# Substitutions in a minibinder against a UspA family nucleotide-binding protein

A lone tryptophan, on a helix beside a β-strand, is the landmark of this site. It belongs to the target, a nucleotide-binding protein of the UspA family. All structures and binding outcomes here are computer predictions from a modelled interface, not measurements.

Target: MYSDVLMPTDGSRSANGALRHVIEIASQWDATLHVLYVVDTRLARSGPLLETLRDEGRRAVRDVEVAGTQAGLTVVTEVTEGTPHEVILDYASGHGVDMIVMGTHGRTGLDRVVIGSVAERVVRQSPVPVLTVRFREP

Starting binder: QPPKNVPARIYEILEVDGEKRKVYFSVREPDKVYTLEDPEPEPIDVELPEEIKEVAEVLLRLYQ

Computed backbone of the complex, before any changes:
């Protein structure tokens, strides 16, 4: 039985490609949906850029929150700074998350799925199940 | 055989031969479970937890 499901997002269409999936899973078990935006401090080094990303993070988690609450879910949002995979794993541990759901950008020239470095690290290190959802550009 | 292009995968830790292993499967092929560490994976014979099977079933509705 899943009680807490985590959807990390960076606000991109690929990350949010898992939105329908996480809502369906959370609705099945009436789980709390956790939405986490990580401001990647490896990429945001200046104060103005950092503040811009924080503002984008607040909007991104709010947009997911609106969708989740419209679907009848309890939604918790957070914007945190740090190294994405570390923040994601720490959040999951600290909040008793039972499943992590991540959208990934699917790049294939062959029969392989390419997952991003953040998703790969989360998959390899997560003590709870991880669902990856491949996003394809329309 | 290399993994195929699939819309969704579930990764989890299962006990395989007395050891905890990270495994994965495509939601469209839940009967084909692979270990993450194998460079040339072959399906392994394991029983998926019932809750994980239910997740796969729920997700399949999104792709039909």
């Amino acid at each position: 039985m899943y009680s807490d499901v985590l959807m990390p997002t960076d606000g991109s269409r690929s990350a949010n490609g898992a939105l329908r999936h996480v809502i369906e899973i959370a609705s099945q078990w009436d789980a709390t949906l956790h939405v986490l935006y990580v401001v990647d401090t490896r990429l945001a080094r200046s104060g103005p850029l950092l503040e811009t990303l924080r503002d984008e993070g607040r909007r991104a988690v709010r947009d997911v929150e609106v969708a989740g609450t419209q679907a009848g879910l309890t939604v918790v949002t957070e914007v945190t700074e740090g190294t994405p995979h570390e923040v994601i794993l720490d959040y999951a541990s600290g909040h008793g998350v039972d499943m992590i759901v991540m959208g990934t950008h699917g790049r294939t020239g062959l029969d392989r799925v390419v997952i991003g470095s953040v998703a790969e690290r989360v998959v390899r290190q997560s003590p709870v199940p991880v669902l990856t959802v491949r996003f394809r550009e329309p | 055989q290399p993994p195929k292009n699939v819309p969704a995968r579930i990764y989890e830790i299962l006990e395989v031969d007395g050891e905890k292993r990270k495994v994965y499967f495509s939601v469209r092929e839940p009967d084909k479970v692979y270990t993450l560490e194998d460079p040339e994976p072959e399906p392994i014979d394991v029983e998926l937890p019932e809750e994980i099977k239910e997740v796969a079933e729920v997700l399949l509705r999104l792709y039909q």

The binder's first strand pairs with the target's, making backbone hydrogen bonds from P7, R9 and Y11 to target R134, T132 and V130. On the binder's helix, V55 nestles among target Y2, I25, W29 and M99, while L59 rests against target H21, I25 and L131. Each trial alters the working design, the best binder so far.

## Trial 1: E12F

E12F is predicted to improve binding and enters the working design. Both side chains lie against target P129 from the first strand, but an aromatic face probably suits proline's nonpolar ring better than a carboxylate does.

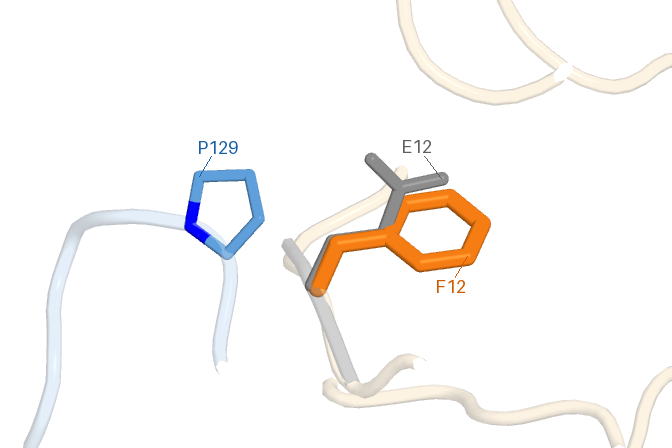
E12F beside target P129, with the old side chain gray, the new one orange and the target residue blue. Each close-up shows one of several predicted models, with close polar atoms joined by dashes; the text follows the consensus of the predictions, so the two can differ.

## Trial 2: P7F/L59K/L62V

P7F/L59K/L62V is predicted to bind far more weakly. Originally, strand residue P7 pairs with target R134, and helix residues L59 and L62 flank target H21. The variant cannot be placed reliably, so its contacts are unknown, though lysine in leucine's largely nonpolar surroundings is a plausible liability.

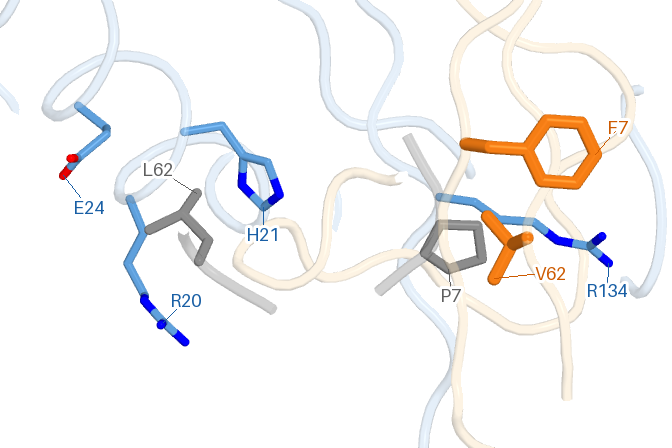
P7F and L62V overlaid on the earlier pose, near target R20, H21, E24 and R134.

## Trial 3: K20E/D31E/E54K

With K20E/D31E/E54K, predicted binding is essentially unchanged. Positions 20, in the second strand, and 31, in a loop, make no lasting target contact in either form. Helix position 54 touches target W29 with either charge, probably through its methylene groups.

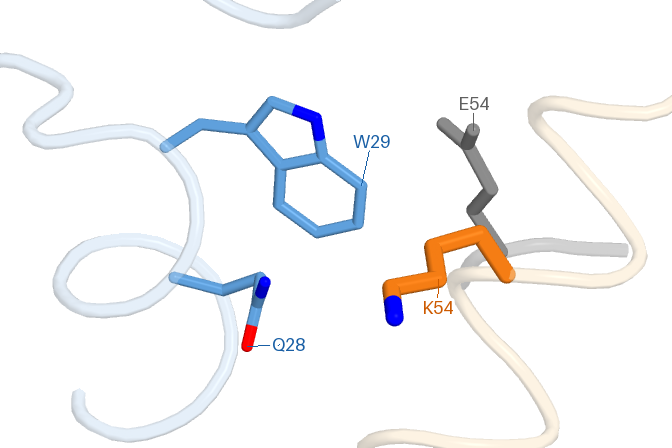
E54K with target Q28 and W29.

## Trial 4: P3L/A8T/V58N

P3L/A8T/V58N makes little predicted difference. On the helix, N58 exchanges valine's contact with target W29 for hydrogen bonds to target E24 and Q28. Loop residue L3 stays free, while strand residue T8 bonds to the target R134 backbone as binder P7 lets go. These trades may cancel.

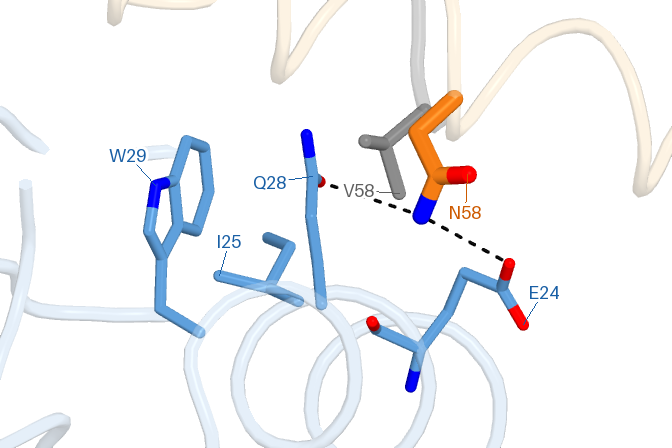
V58N among target E24, I25, Q28 and W29.

## Trial 5: I10F/V55K/L62S

I10F/V55K/L62S brings a large predicted loss. Strand residue F10 gains packing against target M99, P129 and L131, but on the helix K55 loses target I25 and S62 no longer packs against target H21. A charge in the hydrophobic pocket is a likely cost, although it is not tested alone here.

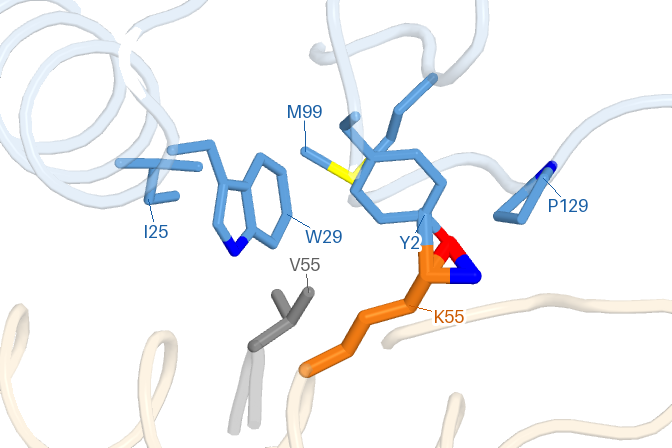
V55K among target Y2, I25, W29 and M99.

## Trial 6: V55E

V55E is predicted to weaken binding. Glutamate hydrogen-bonds to target Y2 and still reaches I25 and M99, but gives up valine's contact with W29. The new bond probably cannot repay the cost of taking a carboxylate out of water.

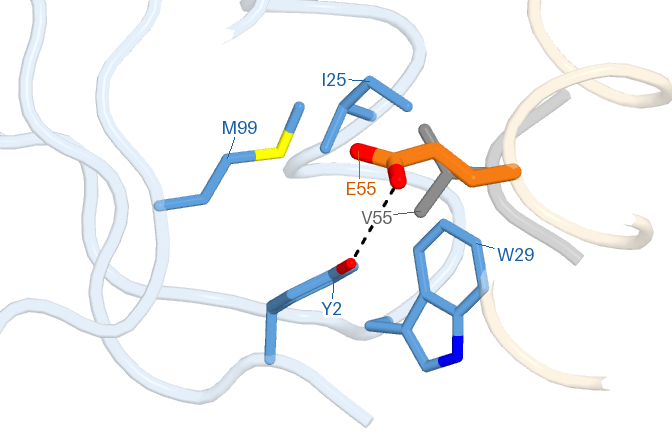
V55E with target Y2, I25, W29 and M99.

## Trial 7: L59E

The L59E variant is predicted to bind much worse. The binder shifts, and this helix position leaves target H21, I25 and L131 for a salt bridge and backbone bond with target R134, which binder P7 releases. The leucine's patch apparently accommodates a negative charge poorly.

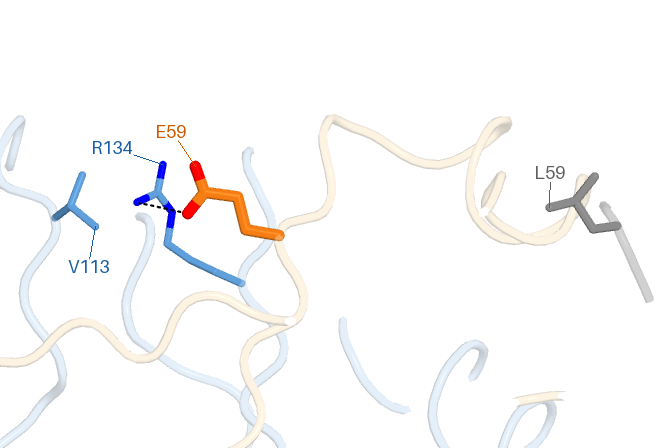
L59E near target V113 and R134, with the old binder overlaid on the new pose.

## Trial 8: I10P/L36I/V55A

I10P/L36I/V55A is predicted to impair binding severely. The smaller A55 loses target Y2 and M99, and loop residue I36 loses target R124. The binder also moves, breaking its backbone bonds from P7 and R9 as Y11 bonds to target T132. Proline, lacking an amide hydrogen, may distort the first strand.

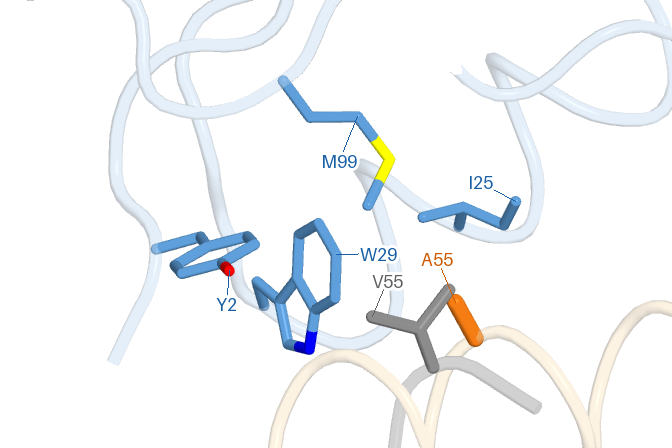
V55A among target Y2, I25, W29 and M99.

## Trial 9: R61K

R61K leaves predicted binding about level. The helix arginine hydrogen-bonds to target Q28, whereas lysine only grazes it, suggesting that this bond contributes little.

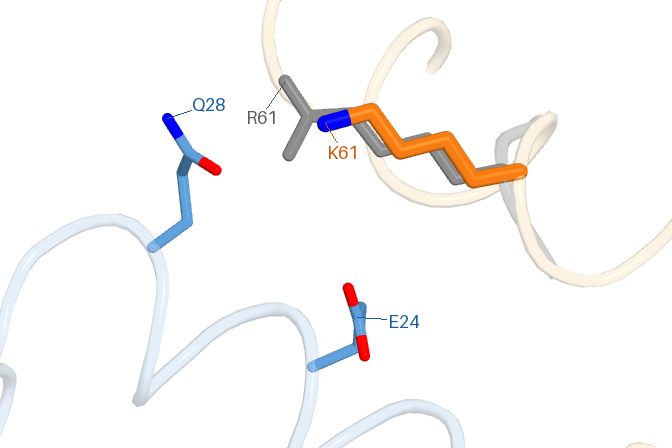
R61K beside target E24 and Q28.

## Trial 10: Y11N/L36R/I52T

Y11N/L36R/I52T gives a steep predicted loss. Strand residue N11 keeps its backbone pairing but replaces packing against target T132 with a hydrogen bond. Loop position 36 moves from target R124 to V123, helix position 52 leaves target P129, and binder K22 loses its bonds to the target backbone. Reduced nonpolar coverage may contribute, but no single substitution can be blamed.

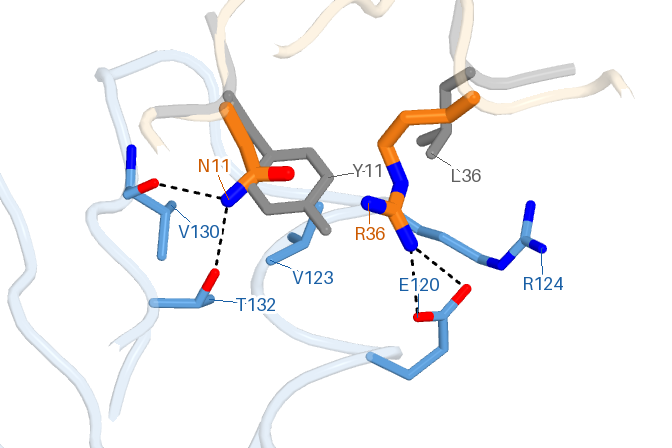
Y11N and L36R with target V123, R124, V130 and T132.

## Trial 11: P2E/V58R/L59Q

P2E/V58R/L59Q is predicted to bind about as well as the working design. Loop residue E2 merely brushes target R20, while R58 trades target W29 for a salt bridge with E24. Q59 keeps leucine's packing partners and bonds to the target H21 backbone. A neutral amide seems tolerable where glutamate is not, though R58 may compensate.

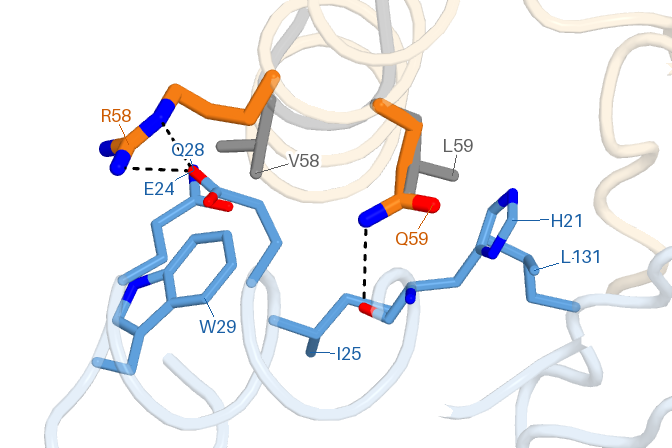
V58R and L59Q with target H21, E24, I25, Q28 and L131.

## Trial 12: A8K/V55K/R61K

For A8K/V55K/R61K, the prediction is far weaker binding. Strand residue K8 settles against target L131, K61 leaves target Q28, and K55 loses target Y2 and I25. Since R61K alone is neutral, suspicion falls again on a charge at 55, without clearing A8K.

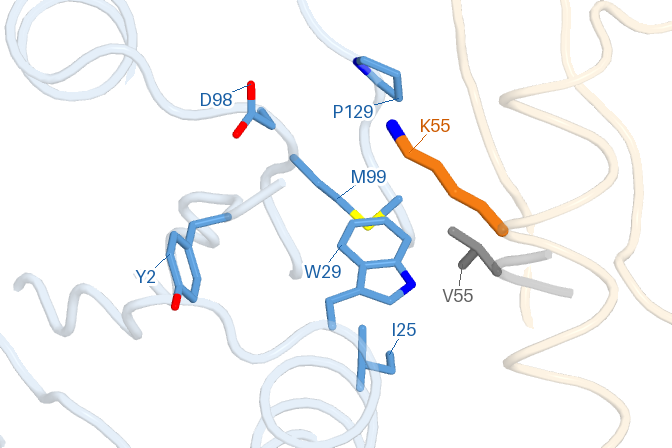
V55K near target Y2, I25, W29, D98 and M99.

## Trial 13: R9F/E54Q/V58L

R9F/E54Q/V58L produces no clear predicted change. F9 retains the strand's backbone bond to target T132 and adds contact with T108. On the helix, Q54 stays against target W29, while L58 swaps that contact for target I25. All these positions appear permissive.

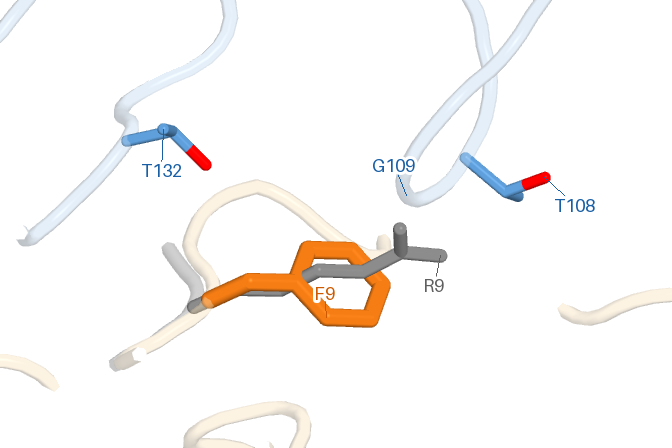
R9F with target T108, G109 and T132.

## Trial 14: F12N

F12N is predicted to bind more weakly. Asparagine still touches target P129, so the contact partners alone do not explain the loss. Like the original glutamate, it probably offers proline a poorer surface than phenylalanine does.

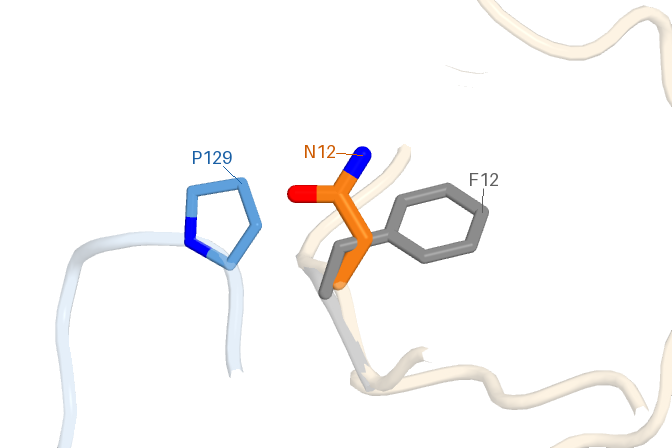
F12N beside target P129.

## Trial 15: P7V/R9E/E51Y

P7V/R9E/E51Y is predicted to strengthen binding, and all three join F12 in the working design. With strand pairing intact, V7 extends its packing to target R136 and E9 forms a salt bridge with target R134. On the helix, where glutamate only skims target M1 and Y2, Y51 makes a backbone hydrogen bond with Y2 and covers target P129. Better packing and charge matching may both help, but their shares are unresolved.

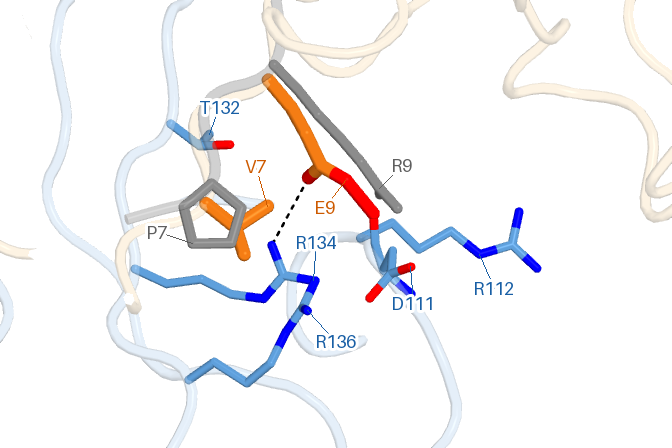
P7V and R9E with target T132, R134 and R136.

## Trial 16: Y11F

Predicted binding holds steady with Y11F. This strand residue still lies against target V123 and T132 and pairs with V130, so the hydroxyl looks dispensable.

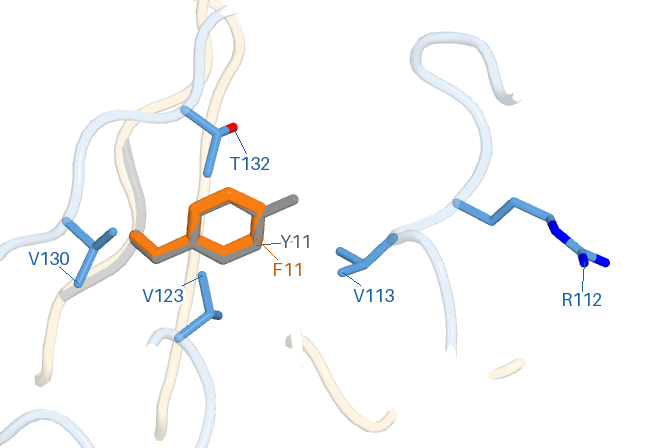
Y11F with target V123, V130 and T132.

## Trial 17: I52V/L62R/Y63L

I52V/L62R/Y63L, all on the helix, is predicted to bind worse. The shorter V52 loses target P129, and L63 touches target H21 without tyrosine's hydrogen bond. R62 leaves target H21 and forms a salt bridge with E24, but approaches the like charge of target R20. Any of these could contribute.

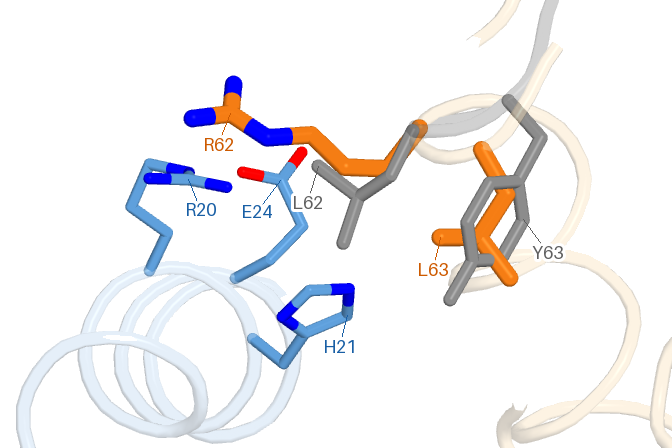
L62R and Y63L near target R20, H21 and E24.

## Trial 18: N5D/L36F/E54K

N5D/L36F/E54K is predicted to be roughly neutral. In the loops, D5 keeps the backbone bond to target R136 without forming a salt bridge, and F36 spreads from target R124 onto V123. K54 again stays against target W29, which seems indifferent to this position's charge.

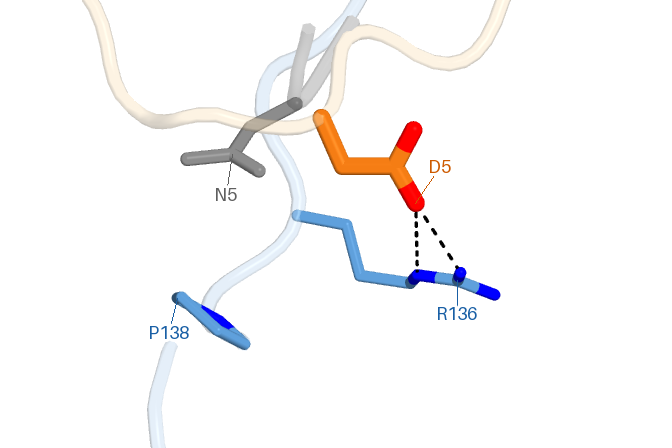
N5D beside target R136 and P138.

## Trial 19: N5D/E9R/L62M

N5D/E9R/L62M yields neither a clear predicted gain nor a loss. D5 loses its backbone bond to target R136, while M62 preserves leucine's contacts with target H21 and E24. R9 still pairs with target T132 but replaces the salt bridge to R134 with a nearby like charge. That bridge therefore seems inessential, unless the other substitutions compensate.

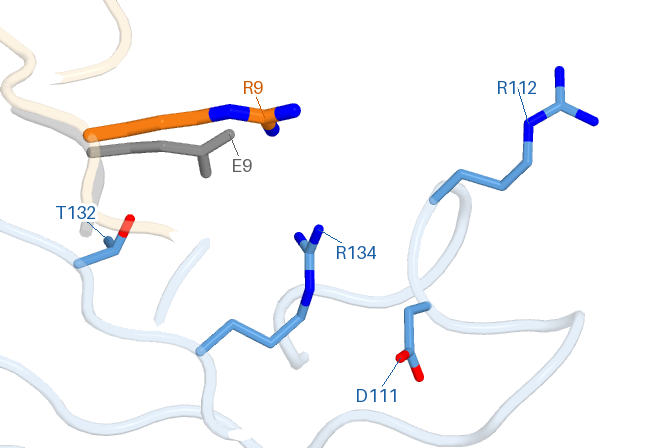
E9R with target D111, R112, T132 and R134.

## What this target wants

The best design carries P7V/R9E/E12F/E51Y and is predicted to bind much more tightly than the starting binder, with a confidently modelled interface.

Final binder: QPPKNVVAEIYFILEVDGEKRKVYFSVREPDKVYTLEDPEPEPIDVELPEYIKEVAEVLLRLYQ

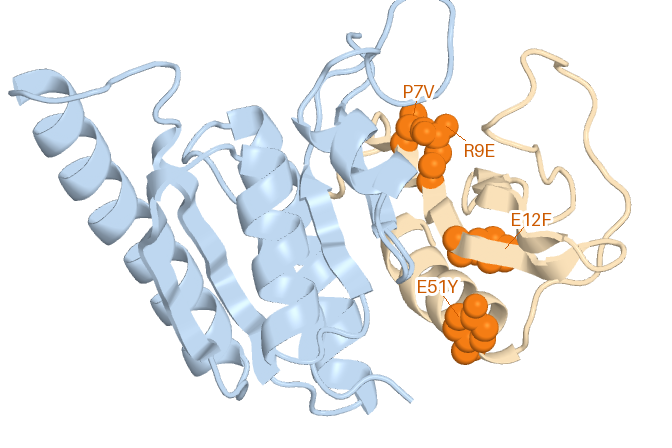
The final complex, with the target pale blue, the binder pale orange and the P7V/R9E/E12F/E51Y side chains as orange spheres.

The predictions favor a regular binder strand, paired through positions 7, 9 and 11 with target R134, T132 and V130. Position 9 accepts varied side chains, and either tyrosine or phenylalanine serves at 11. Around target P129 they favor nonpolar cover from binder F12, Y51 and I52, although only F12's benefit is shown in isolation.

On the binder's helix, they favor valine at 55, in the pocket beside target W29, and an uncharged side chain such as leucine at 59. Leucine or methionine suits 62, while 54, 58 and 61 are more forgiving. Above all, the predictions argue against charge at 55 or 59, even when it brings a new hydrogen bond or salt bridge. On the less certain evidence of combined substitutions, they also discourage proline at 10 and smaller side chains at 11, 52 or 55.